The surface this binder covers on ArsD, the arsenical resistance operon repressor from Bacillota, is a patch of short helices and connecting loops, where nonpolar side chains lie among polar and charged ones. The binder is a 63-residue miniprotein that faces it with two helices.

The target's sequence is MKIMEIYDPAMCCSSGVCGPGVDPELIRVSAVVHNLQKKQFQVSRYNLTSQPDAFVAGPLVGQLLAEKGPQVLPLIIVDGQVVKESAYPSNDEFVQWTGLTEEELVAKPRIRLECFAGEHRSGF

The starting binder's sequence is SPEDERREEVREVAIPIFITLRRRLKKSKSEKDRKKIKKSIKRIYKFFPKFADELKELAKELN

Here is the predicted structure of the unmutated complex.
């Protein structure tokens, strides 16, 4: 069973708070991570702003930050190995590392029927 | 210069991490948590040796 860890940069705006705007890549990655968690795949995300201690809890991430600076983020680790730096995984890379199909990874969230009708048309 | 900008960017990461861990250590009541926090603080000095003197001065202010 593989374990994925995603170390987000501090400058990432969390979804729903859009002072700097909306980032489609962050929306995509958040949806994929949500679908991975629904399939009970072991994936964790750590945000440098809210969880800075996670970045020095082990020897790997802190060393990379010290050597390369915060632009090494986002940092993607699978089974203790760095598989990607400075970019989020593509959908193909998520497929490769998780073994789920792209359809499973990008499946849209189901919402309540009344919320589905109203909430989706609120995508203004 | 690019090297100076990177050094400042690394410093801007190291300082908040250090402050957060020092604050948690001061408030922690669990010996398991205190040991883990102390280990993480030691790693900060190893990861960011160029800022060790600045961090030691900051530690005096956080006491």
């Amino acid at each position: 069973m593989k374990i994925m860890e995603i170390y987000d940069p501090a400058m990432c705006c969390s979804s729903g708070v859009c002072g700097p705007g909306v980032d489609p890549e962050l929306i995509r990655v958040s949806a994929v991570v949500h679908n991975l968690q629904k399939k009970q795949f072991q994936v964790s995300r750590y945000n440098l702003t809210s969880q800075p201690d996670a970045f020095v809890a082990g020897p790997l991430v802190g060393q990379l930050l010290a050597e390369k600076g915060p632009q090494v983020l986002p940092l993607i680790i699978v089974d203790g190995q760095v598989v990607k730096e400075s970019a989020y995984p593509s959908n193909d890379e998520f497929v490769q590392w998780t073994g789920l199909t792209e359809e499973e990874l990008v499946a849209k969230p189901r919402i309540r029927l009344e919320c589905f009708a109203g909430e989706h048309r609120s995508g203004f | 210069s690019p090297e100076d900008e990177r050094r400042e960017e690394v410093r801007e990461v190291a300082i908040p991490i250090f402050i957060t861990l020092r604050r948690r250590l001061k408030k922690s009541k669990s010996e398991k948590d205190r040991k883990k926090i102390k280990k993480s603080i030691k790693r900060i000095y190893k990861f960011f040796p160029k800022f060790a003197d600045e961090l030691k001065e900051l530690a005096k202010e956080l006491n």

All structures and effects on binding here are computational predictions, not measurements. Each trial makes mutations in the best binder so far, called the reference, which at first is the starting design.

What happens to binding in the P16->D + F47->I variant? It is predicted to rise sharply. In the binder's second helix, F47 lies against the target's V56, P59, G62 and Q63, whereas the smaller isoleucine touches only V56 and G62. The binder's V10 also gains a contact with the target's A66, so a compact side chain may let the helices settle closer. Position 16, in the first helix, makes no lasting contact as either residue, but removing proline could steady that helix. Either mutation may be responsible, and both enter the reference.

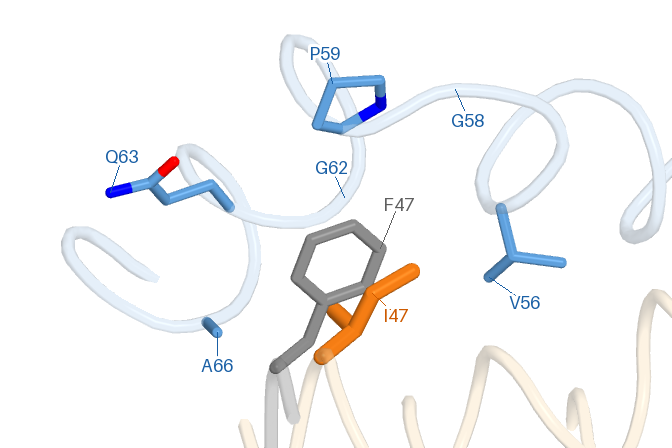
F47->I beside the target's V56, P59, G62 and Q63, with the old side chain gray, the new one orange and target residues blue. Dashes in these pictures mark polar contacts in a single prediction; the text goes by what most predictions agree on, which may be fewer bonds.

Can you help me understand how F18->V + S40->A affects recognition of the target? Predicted recognition suffers. Position 18, in the first helix, has no stable target contact before or after. S40, in the second, grazes the target's D53 and V56, while alanine grazes only V56. The binder's I17 also loses the target's V56, and its R24 loses P52. Trimming these side chains may shift the helices, and the reference stays.

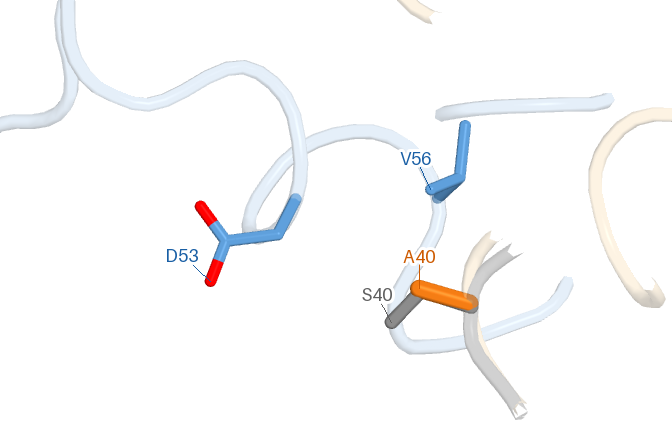
S40->A with the target's D53 and V56.

Would R6->K + F48->I outcompete the reference? No, it is predicted to lose by a wide margin. In the reference, R6 in the first helix rests against the target's K68, and F48, in the loop after the second helix, covers the target's A66. The variant cannot be placed reliably, so its contacts are unknown. Lysine keeps the charge and isoleucine the nonpolar character, which suggests that shape matters at one or both positions.

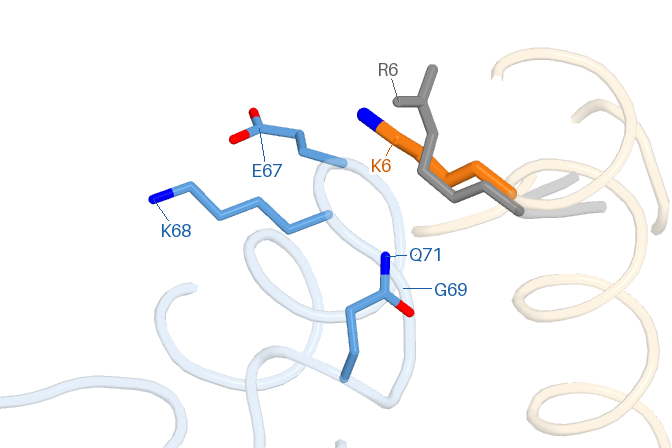
R6->K near the target's E67, K68, G69 and Q71.

Could you say whether E9->F + R24->K is favourable for binding? No, it is computed to be strongly unfavourable. Both positions are in the first helix. F9 touches the target's P70 as E9 does, but the binder's V13 loses that proline. R24 forms a salt bridge with the target's D53, hydrogen-bonds to the backbone of S50 and leans on P52. Lysine keeps only the salt bridge, perhaps because it lacks arginine's broad guanidinium group with its several hydrogen-bond donors.

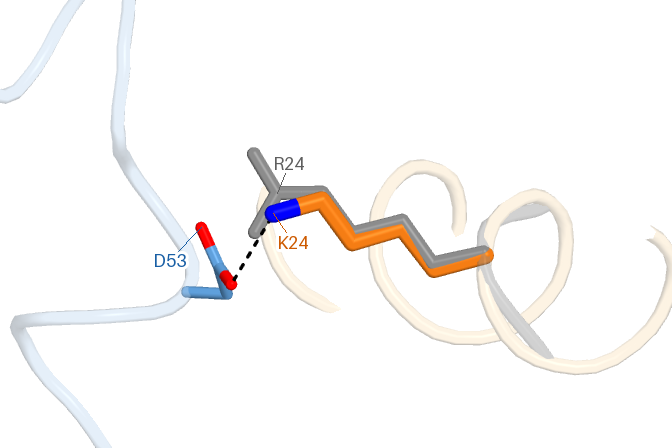
R24->K with the target's D53, the old binder superimposed on the new pose.

What happens to binding with R6->H + V10->Y? It likely drops steeply. These residues lie a turn apart in the first helix, where R6 meets the target's K68 and V10 its A66. No dependable bound structure emerges for the variant. Histidine may be too short to replace arginine, or tyrosine too bulky for the space beside A66.

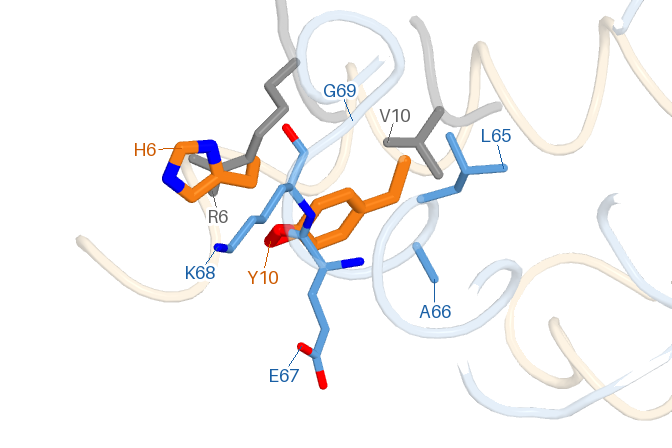
R6->H + V10->Y beside the target's stretch from L65 to G69.

How does R24->Y + F48->K affect recognition? Modelled recognition suffers badly, leaving no trustworthy pose. Tyrosine cannot reproduce R24's salt bridge to the target's D53, and lysine puts a charge where F48 covers the target's nonpolar A66. Either change could account for the result.

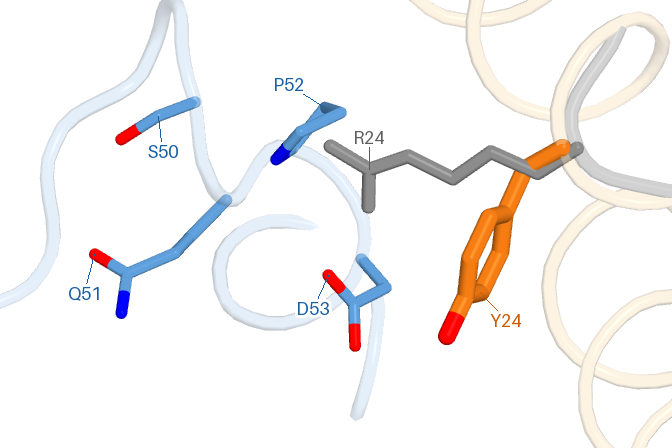
R24->Y near the target's S50, P52 and D53, the variant overlaid on the earlier design's pose.

Would L21->Y + R24->S beat the reference for the target? No, it would plausibly lose heavily. L21, a turn before R24 in the first helix, lies against the target's D53. The variant's placement is uncertain, but serine is uncharged and probably too short to reach R24's partners on the target, S50 and D53. Tyrosine may also crowd this end of the interface.

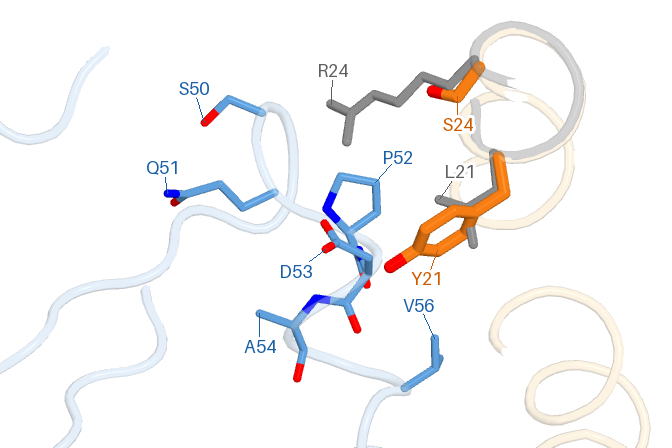
L21->Y + R24->S near the target's S50, P52, D53 and V56, the variant overlaid on the earlier design's pose.

Is V13->M + L21->Y a favourable change? No, the prediction is strongly unfavourable, although both new side chains gain contacts. Midway along the first helix, M13 keeps valine's contact with the target's P70 and adds L65. Y21 touches the target's P52 as well as D53, and hydrogen-bonds to the side chain and backbone of D53. Between them, however, the binder's I17 loses the target's P52 and V56, and its T20 loses P52. The larger residues may prop the helix away from the surface.

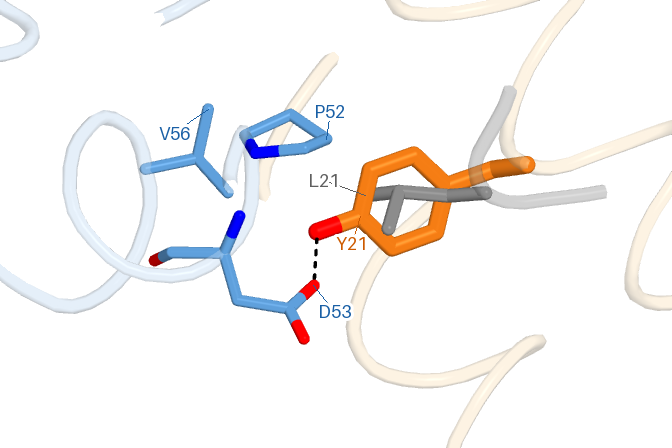
L21->Y with the target's P52, D53 and V56.

What becomes of binding in the R24->Y + I47->K variant? It is expected to fall sharply, and no reliable pose is found. Tyrosine again removes the charge that pairs with the target's D53. Lysine replaces a nonpolar residue seated on the target's V56 and G62, neither of which could offset a buried charge.

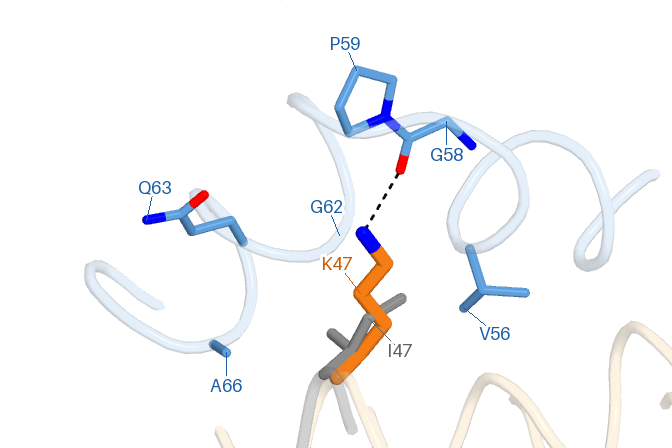
I47->K near the target's V56, G58, P59 and G62.

I wonder what R24->L + I47->L does to recognition. Predicted recognition is much poorer. L47 touches the target's V56 and G62 just as isoleucine does, while L24 holds none of arginine's contacts with the target's S50, P52 and D53. That points to position 24 as the likelier cause, though a cost from leucine's different branching at 47 cannot be excluded.

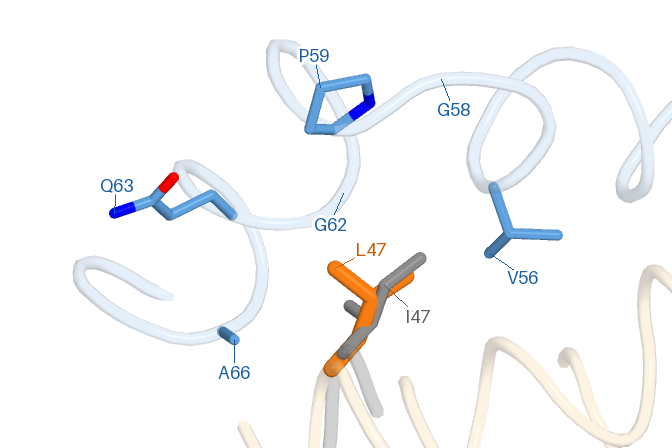
I47->L near the target's V56, G62 and Q63.

Would E9->F + I47->W outcompete the reference? No, it is predicted to trail far behind. The reference has E9 against the target's P70 and I47 against its V56 and G62, while the variant has no convincing bound arrangement. Tryptophan may overfill the site, but E9->F has already appeared in another poor variant and could contribute.

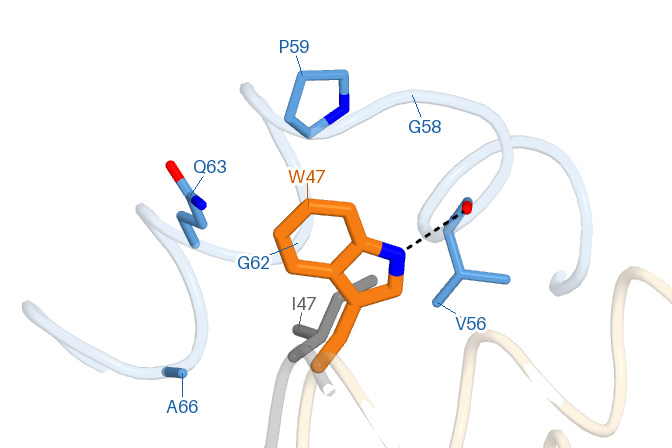
I47->W near the target's V56, P59, G62 and Q63.

May I ask whether V10->I + I17->M is favourable for binding? Yes, it is predicted to be favourable. Both lie on the contact face of the first helix. With one extra carbon, I10 keeps the target's A66 and also reaches G69. M17 retains the target's L48 and P52 but gives up V56, which the binder's R43 now touches, and the binder's R24 slips off P52. A slightly larger residue at 10 and a flexible one at 17 may fit the surface more snugly, though their contributions cannot be separated. Both are carried into the new reference.

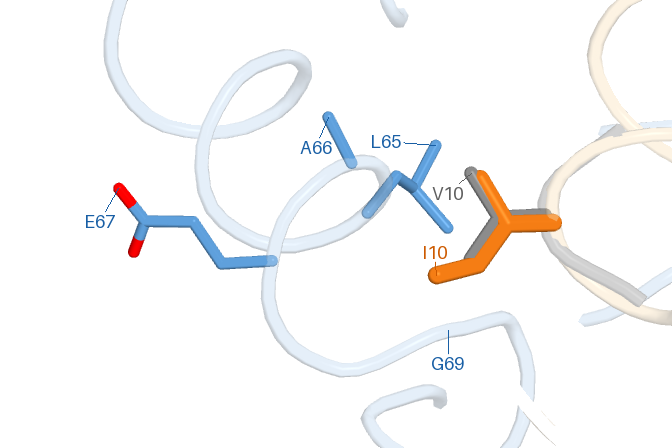
V10->I beside the target's L65, A66, E67 and G69.

What happens to binding with M17->Y + L21->I? It likely goes down a great deal. In the current reference, M17 touches the target's L48 and P52, and L21 also rests on P52. The variant cannot be positioned with confidence. A rigid ring at 17, or branching close to the backbone at 21, may fit poorly around that proline.

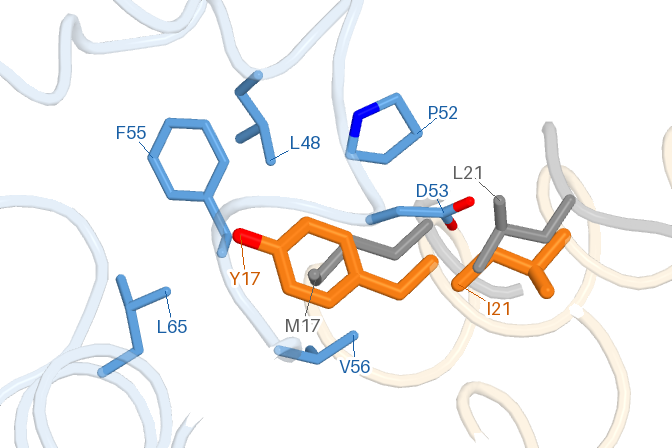
M17->Y + L21->I near the target's L48, P52, D53 and V56.

How is recognition affected by S40->A + R43->L? It is predicted to suffer. Both positions are in the second helix. A40 keeps serine's contact with the target's D53, though it lacks a hydroxyl. R43 lies across the target's V56 and A57, while the shorter leucine reaches only V56. Lost reach may matter, but S40->A is common to this trial and an earlier setback, so it is also suspect.

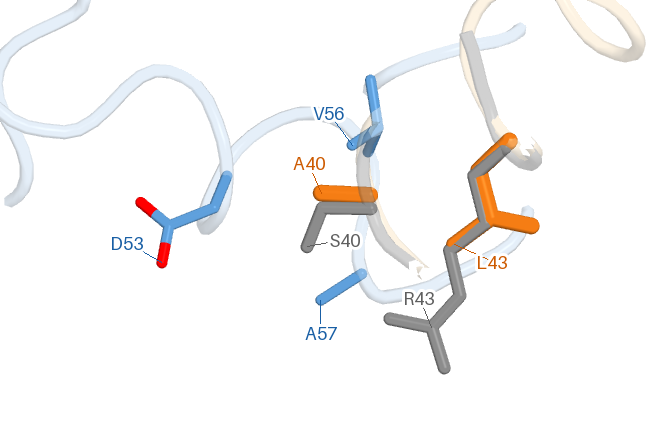
S40->A + R43->L with the target's D53, V56 and A57.

Would D4->A + I15->L outcompete the reference? Plausibly not, as they look evenly matched in the prediction. Neither first-helix position keeps a contact with the target before or after, which may be why the mutations are tolerated. The binder's M17 picks up the target's F55 without evident benefit, and the reference is unchanged.

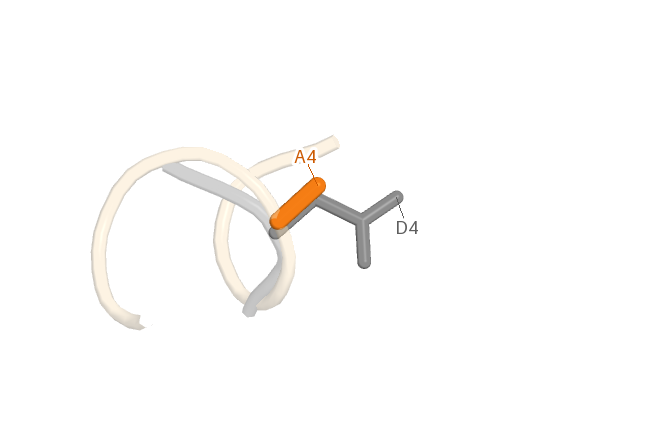
D4->A, with no target residue near enough to be drawn.

Could you tell me whether R43->H + F48->Y is favourable for binding? No, it is computed to be very unfavourable. H43 still touches the target's V56 and hydrogen-bonds to its backbone, but loses A57. F48 spans the target's L65 and A66, whereas tyrosine touches only A66, perhaps because its hydroxyl is ill suited to that nonpolar spot. Elsewhere, the binder's L21 gains the target's D53 and its R6 loses K68. The new hydrogen bond apparently does not make up for the lost packing.

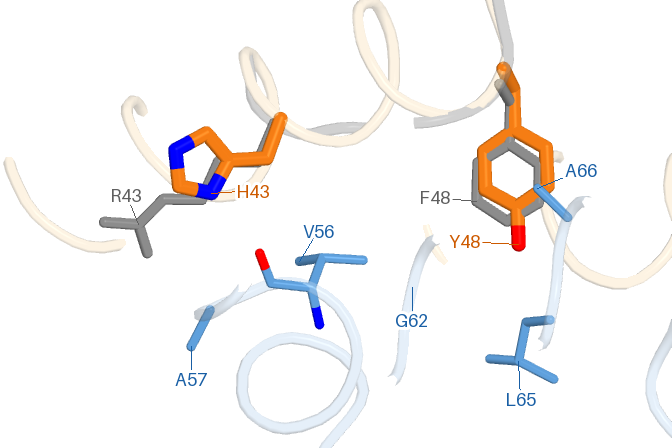
R43->H + F48->Y with the target's V56, A57, L65 and A66.

The best design overall carries P16->D + F47->I together with V10->I + I17->M. It has a confidently modelled interface and is predicted to bind far better than the start.

Its sequence is SPEDERREEIREVAIDMFITLRRRLKKSKSEKDRKKIKKSIKRIYKIFPKFADELKELAKELN

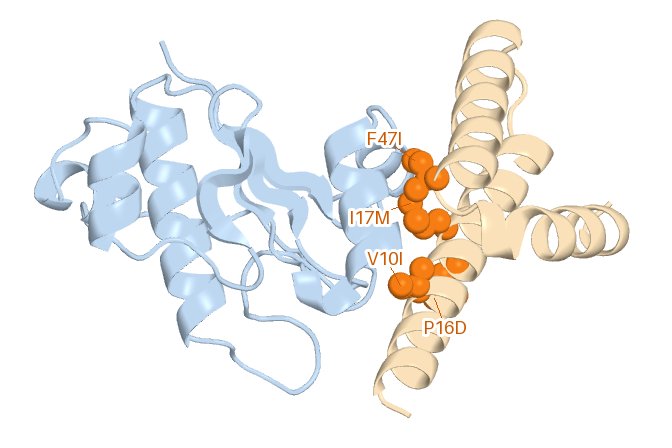
The final complex, with the target pale blue, the binder pale orange and side chains that differ from the start as orange spheres.

For this target, the predictions favor a closely fitted nonpolar face with polar contacts at its ends. On the binder's first helix, that means I10 against the target's A66 and G69, V13 against P70, M17 against L48 and P52, and T20 and L21 against P52. From the second helix and the following loop, I44 and I47 cover the target's V56, I47 also meets G62, and F48 spans L65 and A66.

At one end, the predictions favor arginine at binder position 24, which engages both the target's D53 and the backbone of S50. Every variant that replaces it fares far worse, even with lysine. At the other end, the binder's R6 lies along the target's K68, while its E9 touches P70 and hydrogen-bonds to Q71. The binder's S40, beside the target's D53, and its long R43, across V56 and A57, also look worth keeping.

The changes to avoid appear to be aromatic rings at binder positions 9, 10, 17, 21 and 47, lysine at 47, and even conservative replacements of F48. Because every trial pairs two mutations, these preferences remain inferences. Across them, an added contact or hydrogen bond is no promise of better predicted binding when neighbouring residues lose their packing.